Minibinder design against a MaoC-like domain-containing protein

The target is a MaoC-like domain-containing protein from Chloroflexota.

Target sequence: MRGSGLKEVEQLRGKYFEEMTVGDIAESPGRTITESDILSFADFTGDHNPVHTNAEYAKTTIYGEQVAHGLLGLSIAGGLAWGTGLLEGTAEALIGVDWKFRNPIYIGDTIKFRAEVRRKKEMPRMNGGFVTFDATLLNQRDETVQKGTWTLLIRSRPEEGEKSTRLHQP

Starting binder: NDDDDENKFLPEGSNIDLSPKMLILFILDTFEEIAKERGITEGLEKQLKELEKIANKMSKEELKKVARILDKIANQ

Modelled complex:
């Protein structure tokens, strides 16, 4: 079982556009955030702000201890969304993200991703459609740490003989 | 604003910025949706080809305006 909502024992791919229904909910497993995650993200991105990387420095900040980068949270939300199984092989493009940072993520926190299908628009010339999800990143106390909306291009079920068209985001 | 405008697909006040190519496809798909919902199919293919030619010559800002107009009509 990969989570809740759209799960079935036989799910071997994500959902096609036609298989998603407004109000559907998907939830990921939890992931515990480590200092190694933060340091790796700092090295990868170049964001070495000591509020993230230095425990002594972080004590002097409004957070009082090291916190994950806000963008690390969003990046991990992407991986957690993949881990729901909802998007495997069917998510063509991330069209846009509107995102809010509500509470810090501390070392040792366990976060999980929850998404609800908010609305859909079929886009036949794109061989799929736009799906907007209400997305929430929750900690182990069910507090919202980050939230917003994600709009993805989700492919439609292929028809025999139909050529697939891939759209690029600028 | 998380609690407004649940019927619109081109978000107003949002930072989502479709490419010109995607705006053209959005315009064509939305125009065809409107036409078919209103029972207009005769000559539609020709009209869509002409619309595509015009849209390919438009600026991104003009495409955004047309897309928003069509989106609004489609959601009435």

All structures and effects on binding described here are computed, not measured.

Trial 1. With aspartate in place of Phe9 and asparagine in place of Asp29, the design is a far poorer predicted binder than its parent, the best design so far. In the parent, Phe9 packs from a loop against the target's Arg119, Lys120, Lys121 and Phe130. Asp29, in helix 2, lies against target Met123, Pro124 and Arg125, forming a salt bridge and a backbone hydrogen bond with that arginine. The variant cannot be placed reliably, and losing either the ring or the charge could be responsible.

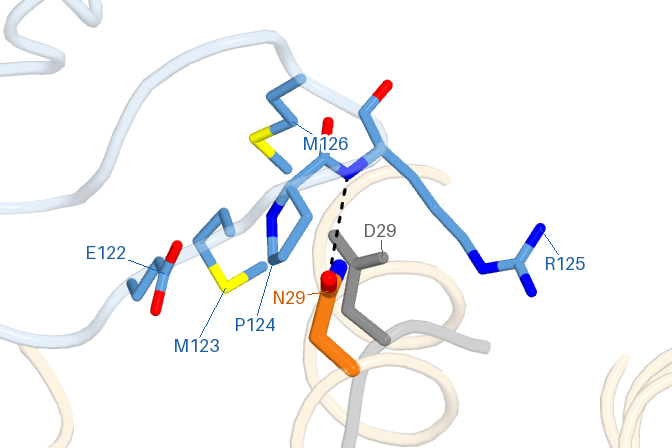
Asparagine in place of binder Asp29 near target Met123, Pro124 and Arg125, with the old side chain gray, the new one orange and target residues blue. Throughout, dashed lines are the polar contacts of just the one model drawn; only those that persist from model to model count as bonds in the text.

Trial 2. Glutamate in place of Ile16, together with leucine in place of Glu33, lowers predicted affinity. The parent's Ile16 rests on target Ile95 and Gly96, and its Glu33, in helix 2, pairs with target Lys121. One mutation adds charge at a nonpolar loop contact and the other removes a salt bridge. Either may be costly, but the new pose is too uncertain to tell.

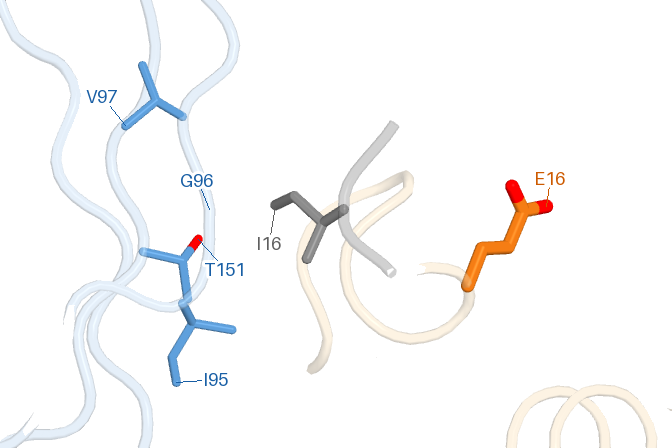
Glutamate in place of Ile16, overlaid on the parent's pose, with target Ile95, Gly96, Val97 and Thr151.

Trial 3. Valine in place of Leu18 and tyrosine in place of Asp29 make predicted affinity much lower. Leu18 is a loop residue that meets target Ile95 in the parent, and the shorter valine may not reach as far. Tyrosine is bulky and lacks the charge that pairs with target Arg125. No dependable pose emerges to test either explanation.

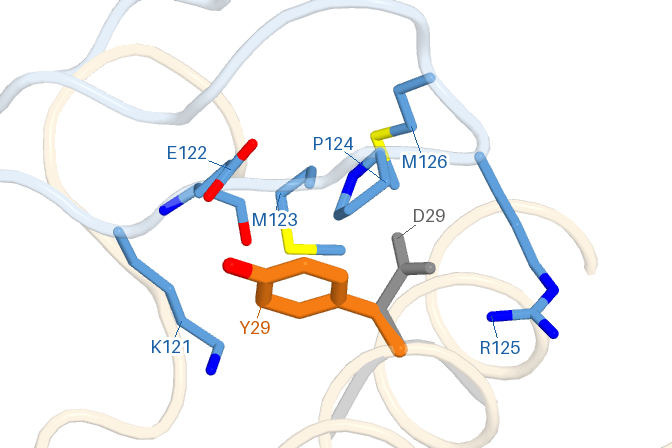
Tyrosine in place of Asp29, overlaid on the parent's pose, beside target Lys121 through Met126.

Trial 4. Tryptophan in place of Met22 and lysine in place of Glu32, both in helix 2, give a much poorer predicted binder. The parent's Met22 sits against target Ile95, Met126 and Phe130, while Glu32 forms a salt bridge with target Arg125. The variant's position is unresolved. Lysine probably repels the arginine and tryptophan may be too large, though their effects cannot be separated.

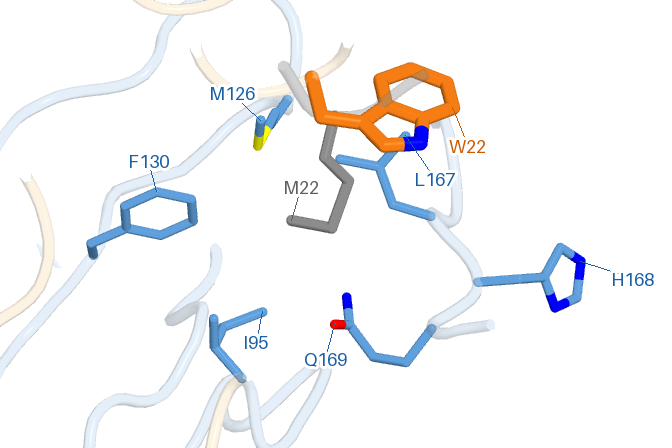
Tryptophan in place of Met22, overlaid on the parent's pose, near target Ile95, Met126 and Phe130.

Trial 5. Predicted affinity is lower with leucine in place of Phe9 and glutamate in place of Asp29. Both mutations are conservative, yet the model finds no convincing arrangement of the complex. Leucine lacks the flat ring that lies against the target's Arg119 to Lys121 stretch, and glutamate carries its charge farther out than aspartate. Shape may therefore matter at one or both positions.

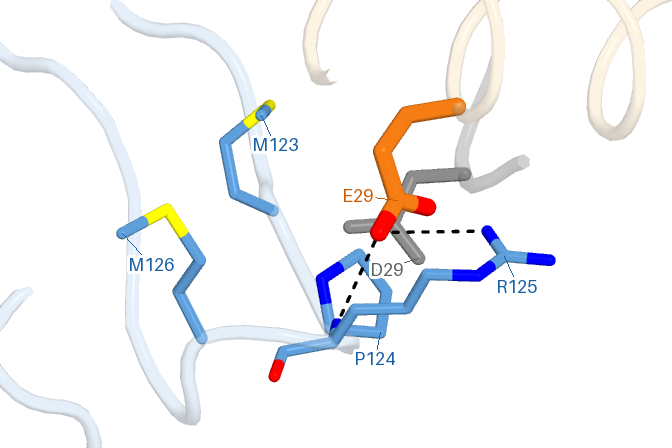
Glutamate in place of Asp29, with target Met123, Pro124, Arg125 and Met126.

Trial 6. Methionine in place of Leu18 and isoleucine in place of Met22 leave predicted affinity about the same. The pose shifts, and both new side chains lie on target Phe130. Both positions give up target Ile95, and position 22 also leaves Met126. Elsewhere, binder Phe9 loses target Arg119 and binder Ile16 loses Ile95. This hydrophobic surface seems to accept more than one packing arrangement. The parent stays.

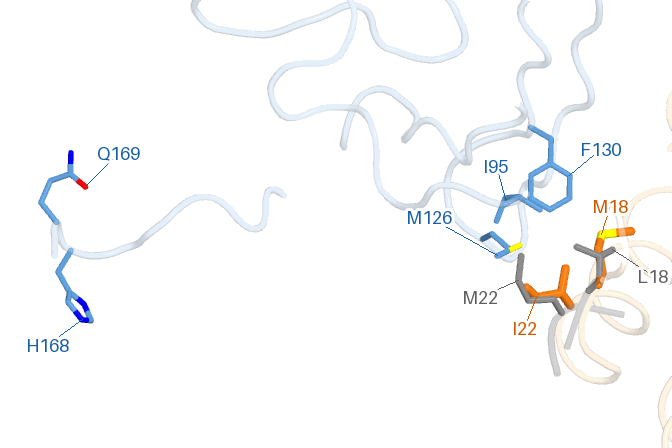
Isoleucine in place of Met22 and methionine in place of Leu18, near target Ile95, Met126 and Phe130.

Trial 7. With asparagine in place of Leu28, the design is neither a better nor a poorer predicted binder. This helix 2 position still lies against target Arg125 and adds a hydrogen bond to it involving the backbone. Binder Asn15 picks up target Asp98, while binder Ile16 trades Ile95 for Thr151. Position 28 apparently tolerates a polar side chain, but the mutation is not kept.

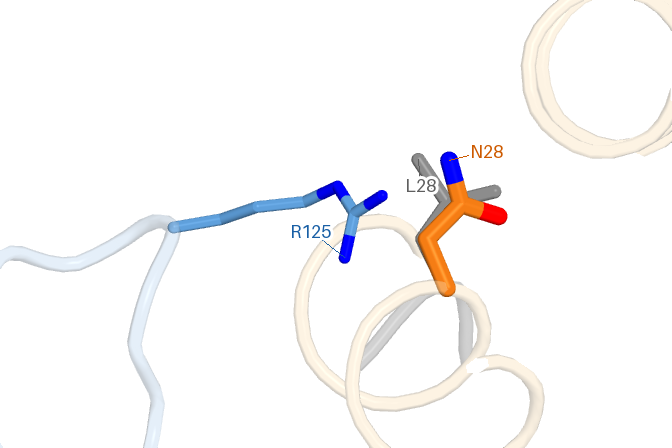
Asparagine in place of Leu28, beside target Arg125.

Trial 8. Glutamate in place of Leu25 and aspartate in place of Thr30 yield a poorer predicted binder. In the parent's helix 2, Leu25 packs against target Arg125 and Met126, and Thr30 hydrogen bonds to target Lys121. Acids might seem to suit these basic neighbors, but the variant has no well-defined pose. The loss of nonpolar packing at position 25 is one plausible cause.

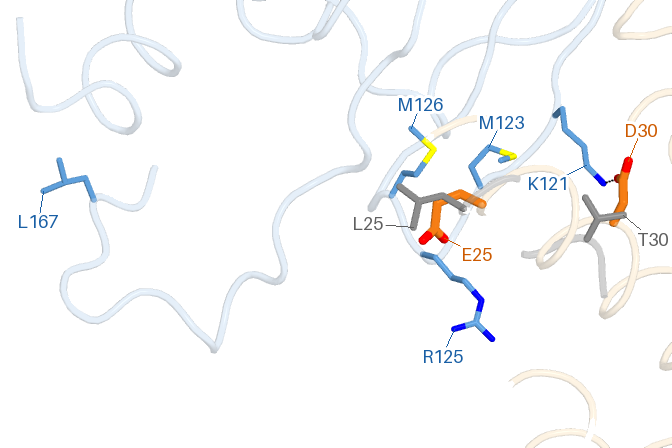
Glutamate in place of Leu25 and aspartate in place of Thr30, with target Lys121, Met123, Arg125 and Met126.

Trial 9. Histidine in place of Lys21 and alanine in place of Asp29 sharply reduce predicted affinity. Lys21, in helix 2, has no consistent contact with the target, whereas alanine removes the carboxylate that holds target Arg125. That makes position 29 the likelier cause, although the mutations come together and the variant's placement is unreliable.

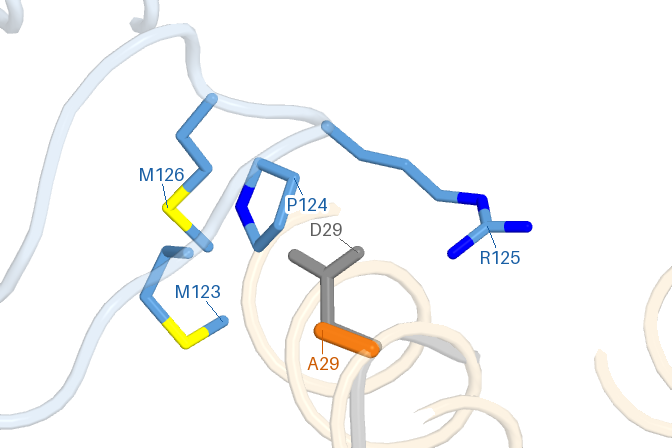
Alanine in place of Asp29, overlaid on the parent's pose, with target Met123 through Met126.

Trial 10. Valine in place of Ile16 and tyrosine in place of Met22 produce a better predicted binder. Tyr22 keeps methionine's partners, target Ile95, Met126 and Phe130, and its ring may cover them more fully. Val16 leaves Ile95 and Gly96 and only grazes target Thr132 and Thr151. As the pose shifts, binder Asp5 gains a backbone hydrogen bond with target Arg119, Pro11 settles against the same arginine, and Asn15 hydrogen bonds to target Asp98. Neither mutation can be credited alone, and both enter the new parent.

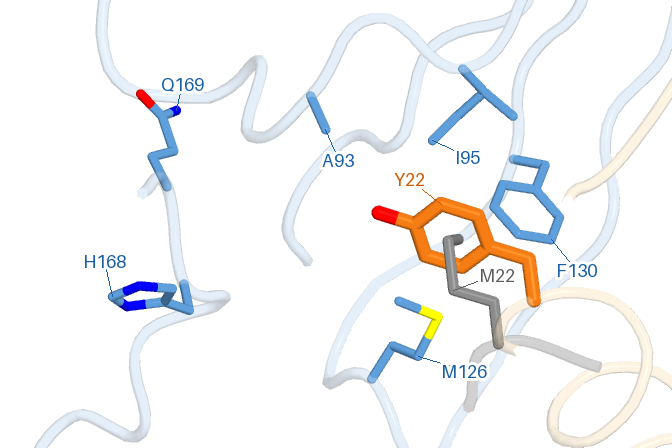
Tyrosine in place of Met22, near target Ile95, Met126 and Phe130.

Trial 11. Predicted affinity is higher with isoleucine in place of Leu25 and glutamate in place of Ile54. Where leucine meets target Arg125 and Met126, isoleucine meets Met123 and Met126, so its branched shape may suit the methionines. Position 54, in helix 3, makes no steady target contact before or after, and any contribution from it is presumably indirect. Both mutations are carried forward.

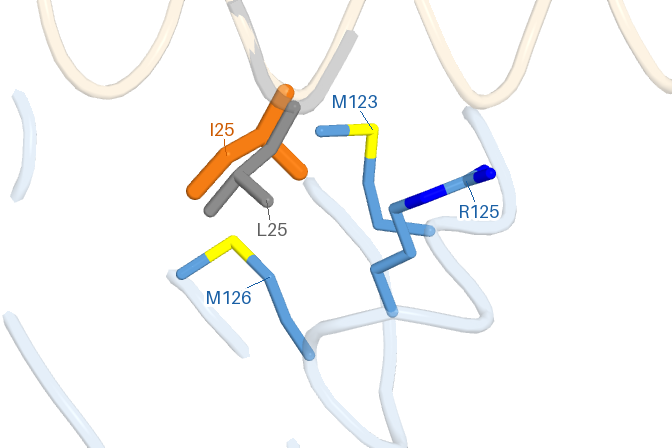
Isoleucine in place of Leu25, with target Met123, Arg125 and Met126.

Trial 12. Alanine in place of Lys8 makes the design a better predicted binder. This loop position keeps its backbone hydrogen bond with target Arg119, so the lysine side chain is not needed for it. Removing a positive charge near a basic stretch of the target may relieve repulsion. Binder Phe26 also regains a contact with target Phe130 that it has in the starting design. This variant becomes the parent.

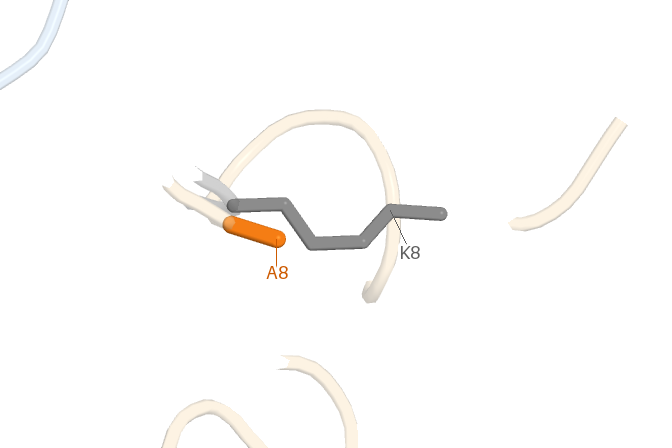
Alanine in place of Lys8, with no target residue close enough to be drawn.

Trial 13. Arginine in place of Asp29 and tryptophan in place of Leu48 make a far poorer predicted binder. The parent's Asp29 still anchors target Arg125, which Leu48, in helix 3, only brushes. The variant cannot be positioned with confidence. Replacing the salt bridge with like charges is a likely cause, though the bulk of tryptophan could contribute.

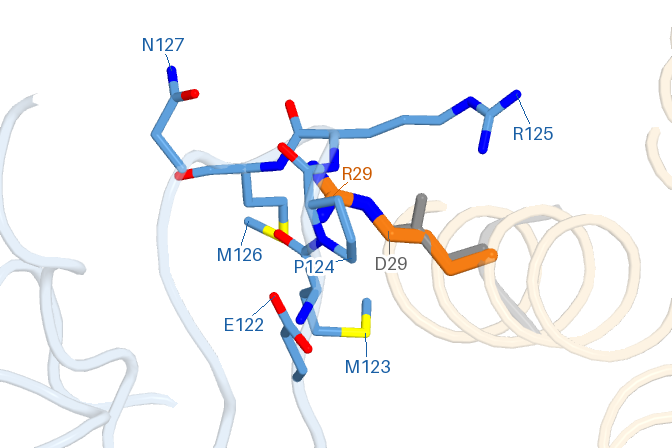
Arginine in place of Asp29, overlaid on the parent's pose, beside target Glu122 through Asn127.

Trial 14. With glutamate in place of Asp71, predicted affinity is lower. Neither residue has a persistent target contact from this position in helix 4. Binder Phe26 loses its packing against target Phe130, but the contacts do not explain how the mutation brings that about. Asp71 is retained.

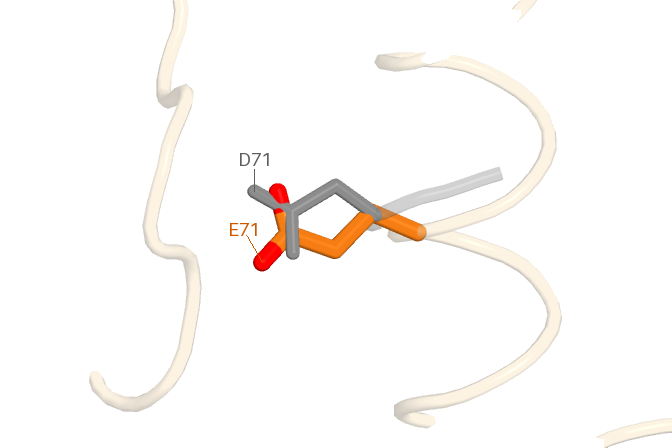
Glutamate in place of Asp71, with no target residue near enough to be shown.

Trial 15. Isoleucine in place of Val16 and proline in place of Ile25 leave predicted affinity far lower. Ile16 packs against target Thr132, which valine only skims. Pro25 keeps target Met123 and Met126 but lacks the Arg125 contact that Ile25 makes in the current parent. These modest differences hardly account for the drop. Proline cannot donate a backbone hydrogen bond and may distort helix 2, though it is not tested alone. The parent is unchanged.

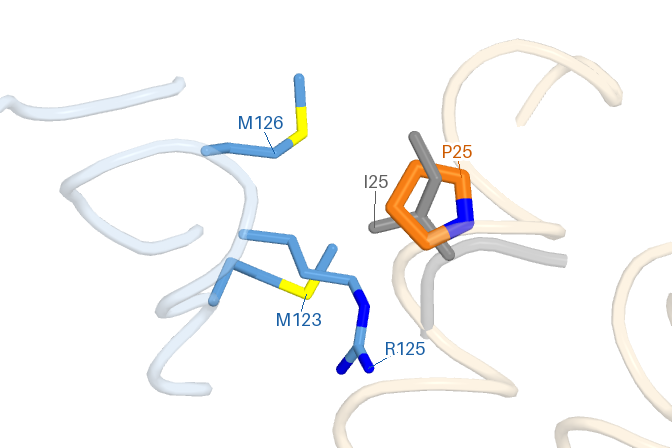
Proline in place of Ile25, with target Met123, Arg125 and Met126.

The best design overall comes from trial 12. It carries Ala8, Val16, Tyr22, Ile25 and Glu54, has a confidently modelled interface, and is a far better predicted binder than the starting design.

Final binder: NDDDDENAFLPEGSNVDLSPKYLIIFILDTFEEIAKERGITEGLEKQLKELEKEANKMSKEELKKVARILDKIANQ

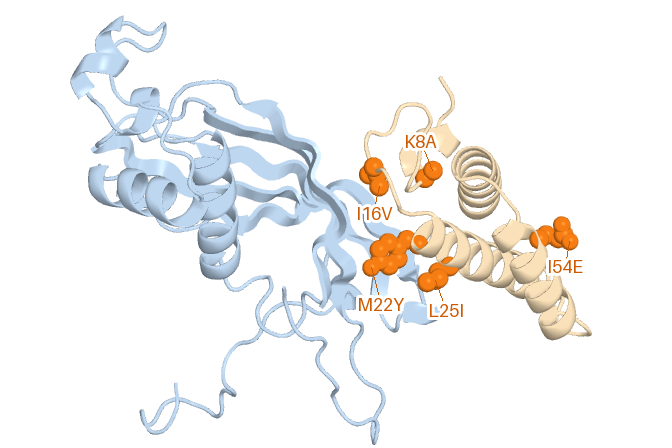
The final complex, with the target pale blue, the binder pale orange and the side chains that differ from the start as orange spheres.

For this target, the predictions favor a helix that combines hydrophobic packing with well-placed acids. Binder Tyr22, Ile25 and Phe26, helped by loop residue Leu18, cover the surface formed by target Ile95, Met123, Met126 and Phe130. Asp29 and Glu32 pair with target Arg125, while Thr30 and Glu33 engage target Lys121. Aspartate looks especially important at position 29: every replacement tried accompanies lower predicted affinity, although always alongside another mutation. Position 28 accepts leucine or asparagine.

In the loop, the predictions favor phenylalanine at position 9 against target Arg119 to Lys121 and Phe130, and alanine over lysine at position 8. Binder Glu6 and Ala8 make backbone hydrogen bonds with target Arg119, Pro11 packs against it, and the polar Asn15 hydrogen bonds to target Asp98 and Thr149.

The paired mutations suggest avoiding positive charge opposite target Arg125, acids at the binder's nonpolar contacts, proline within helix 2 and possibly tryptophan at position 22. Even a conservative change away from the interface, such as glutamate at position 71, can lower predicted affinity.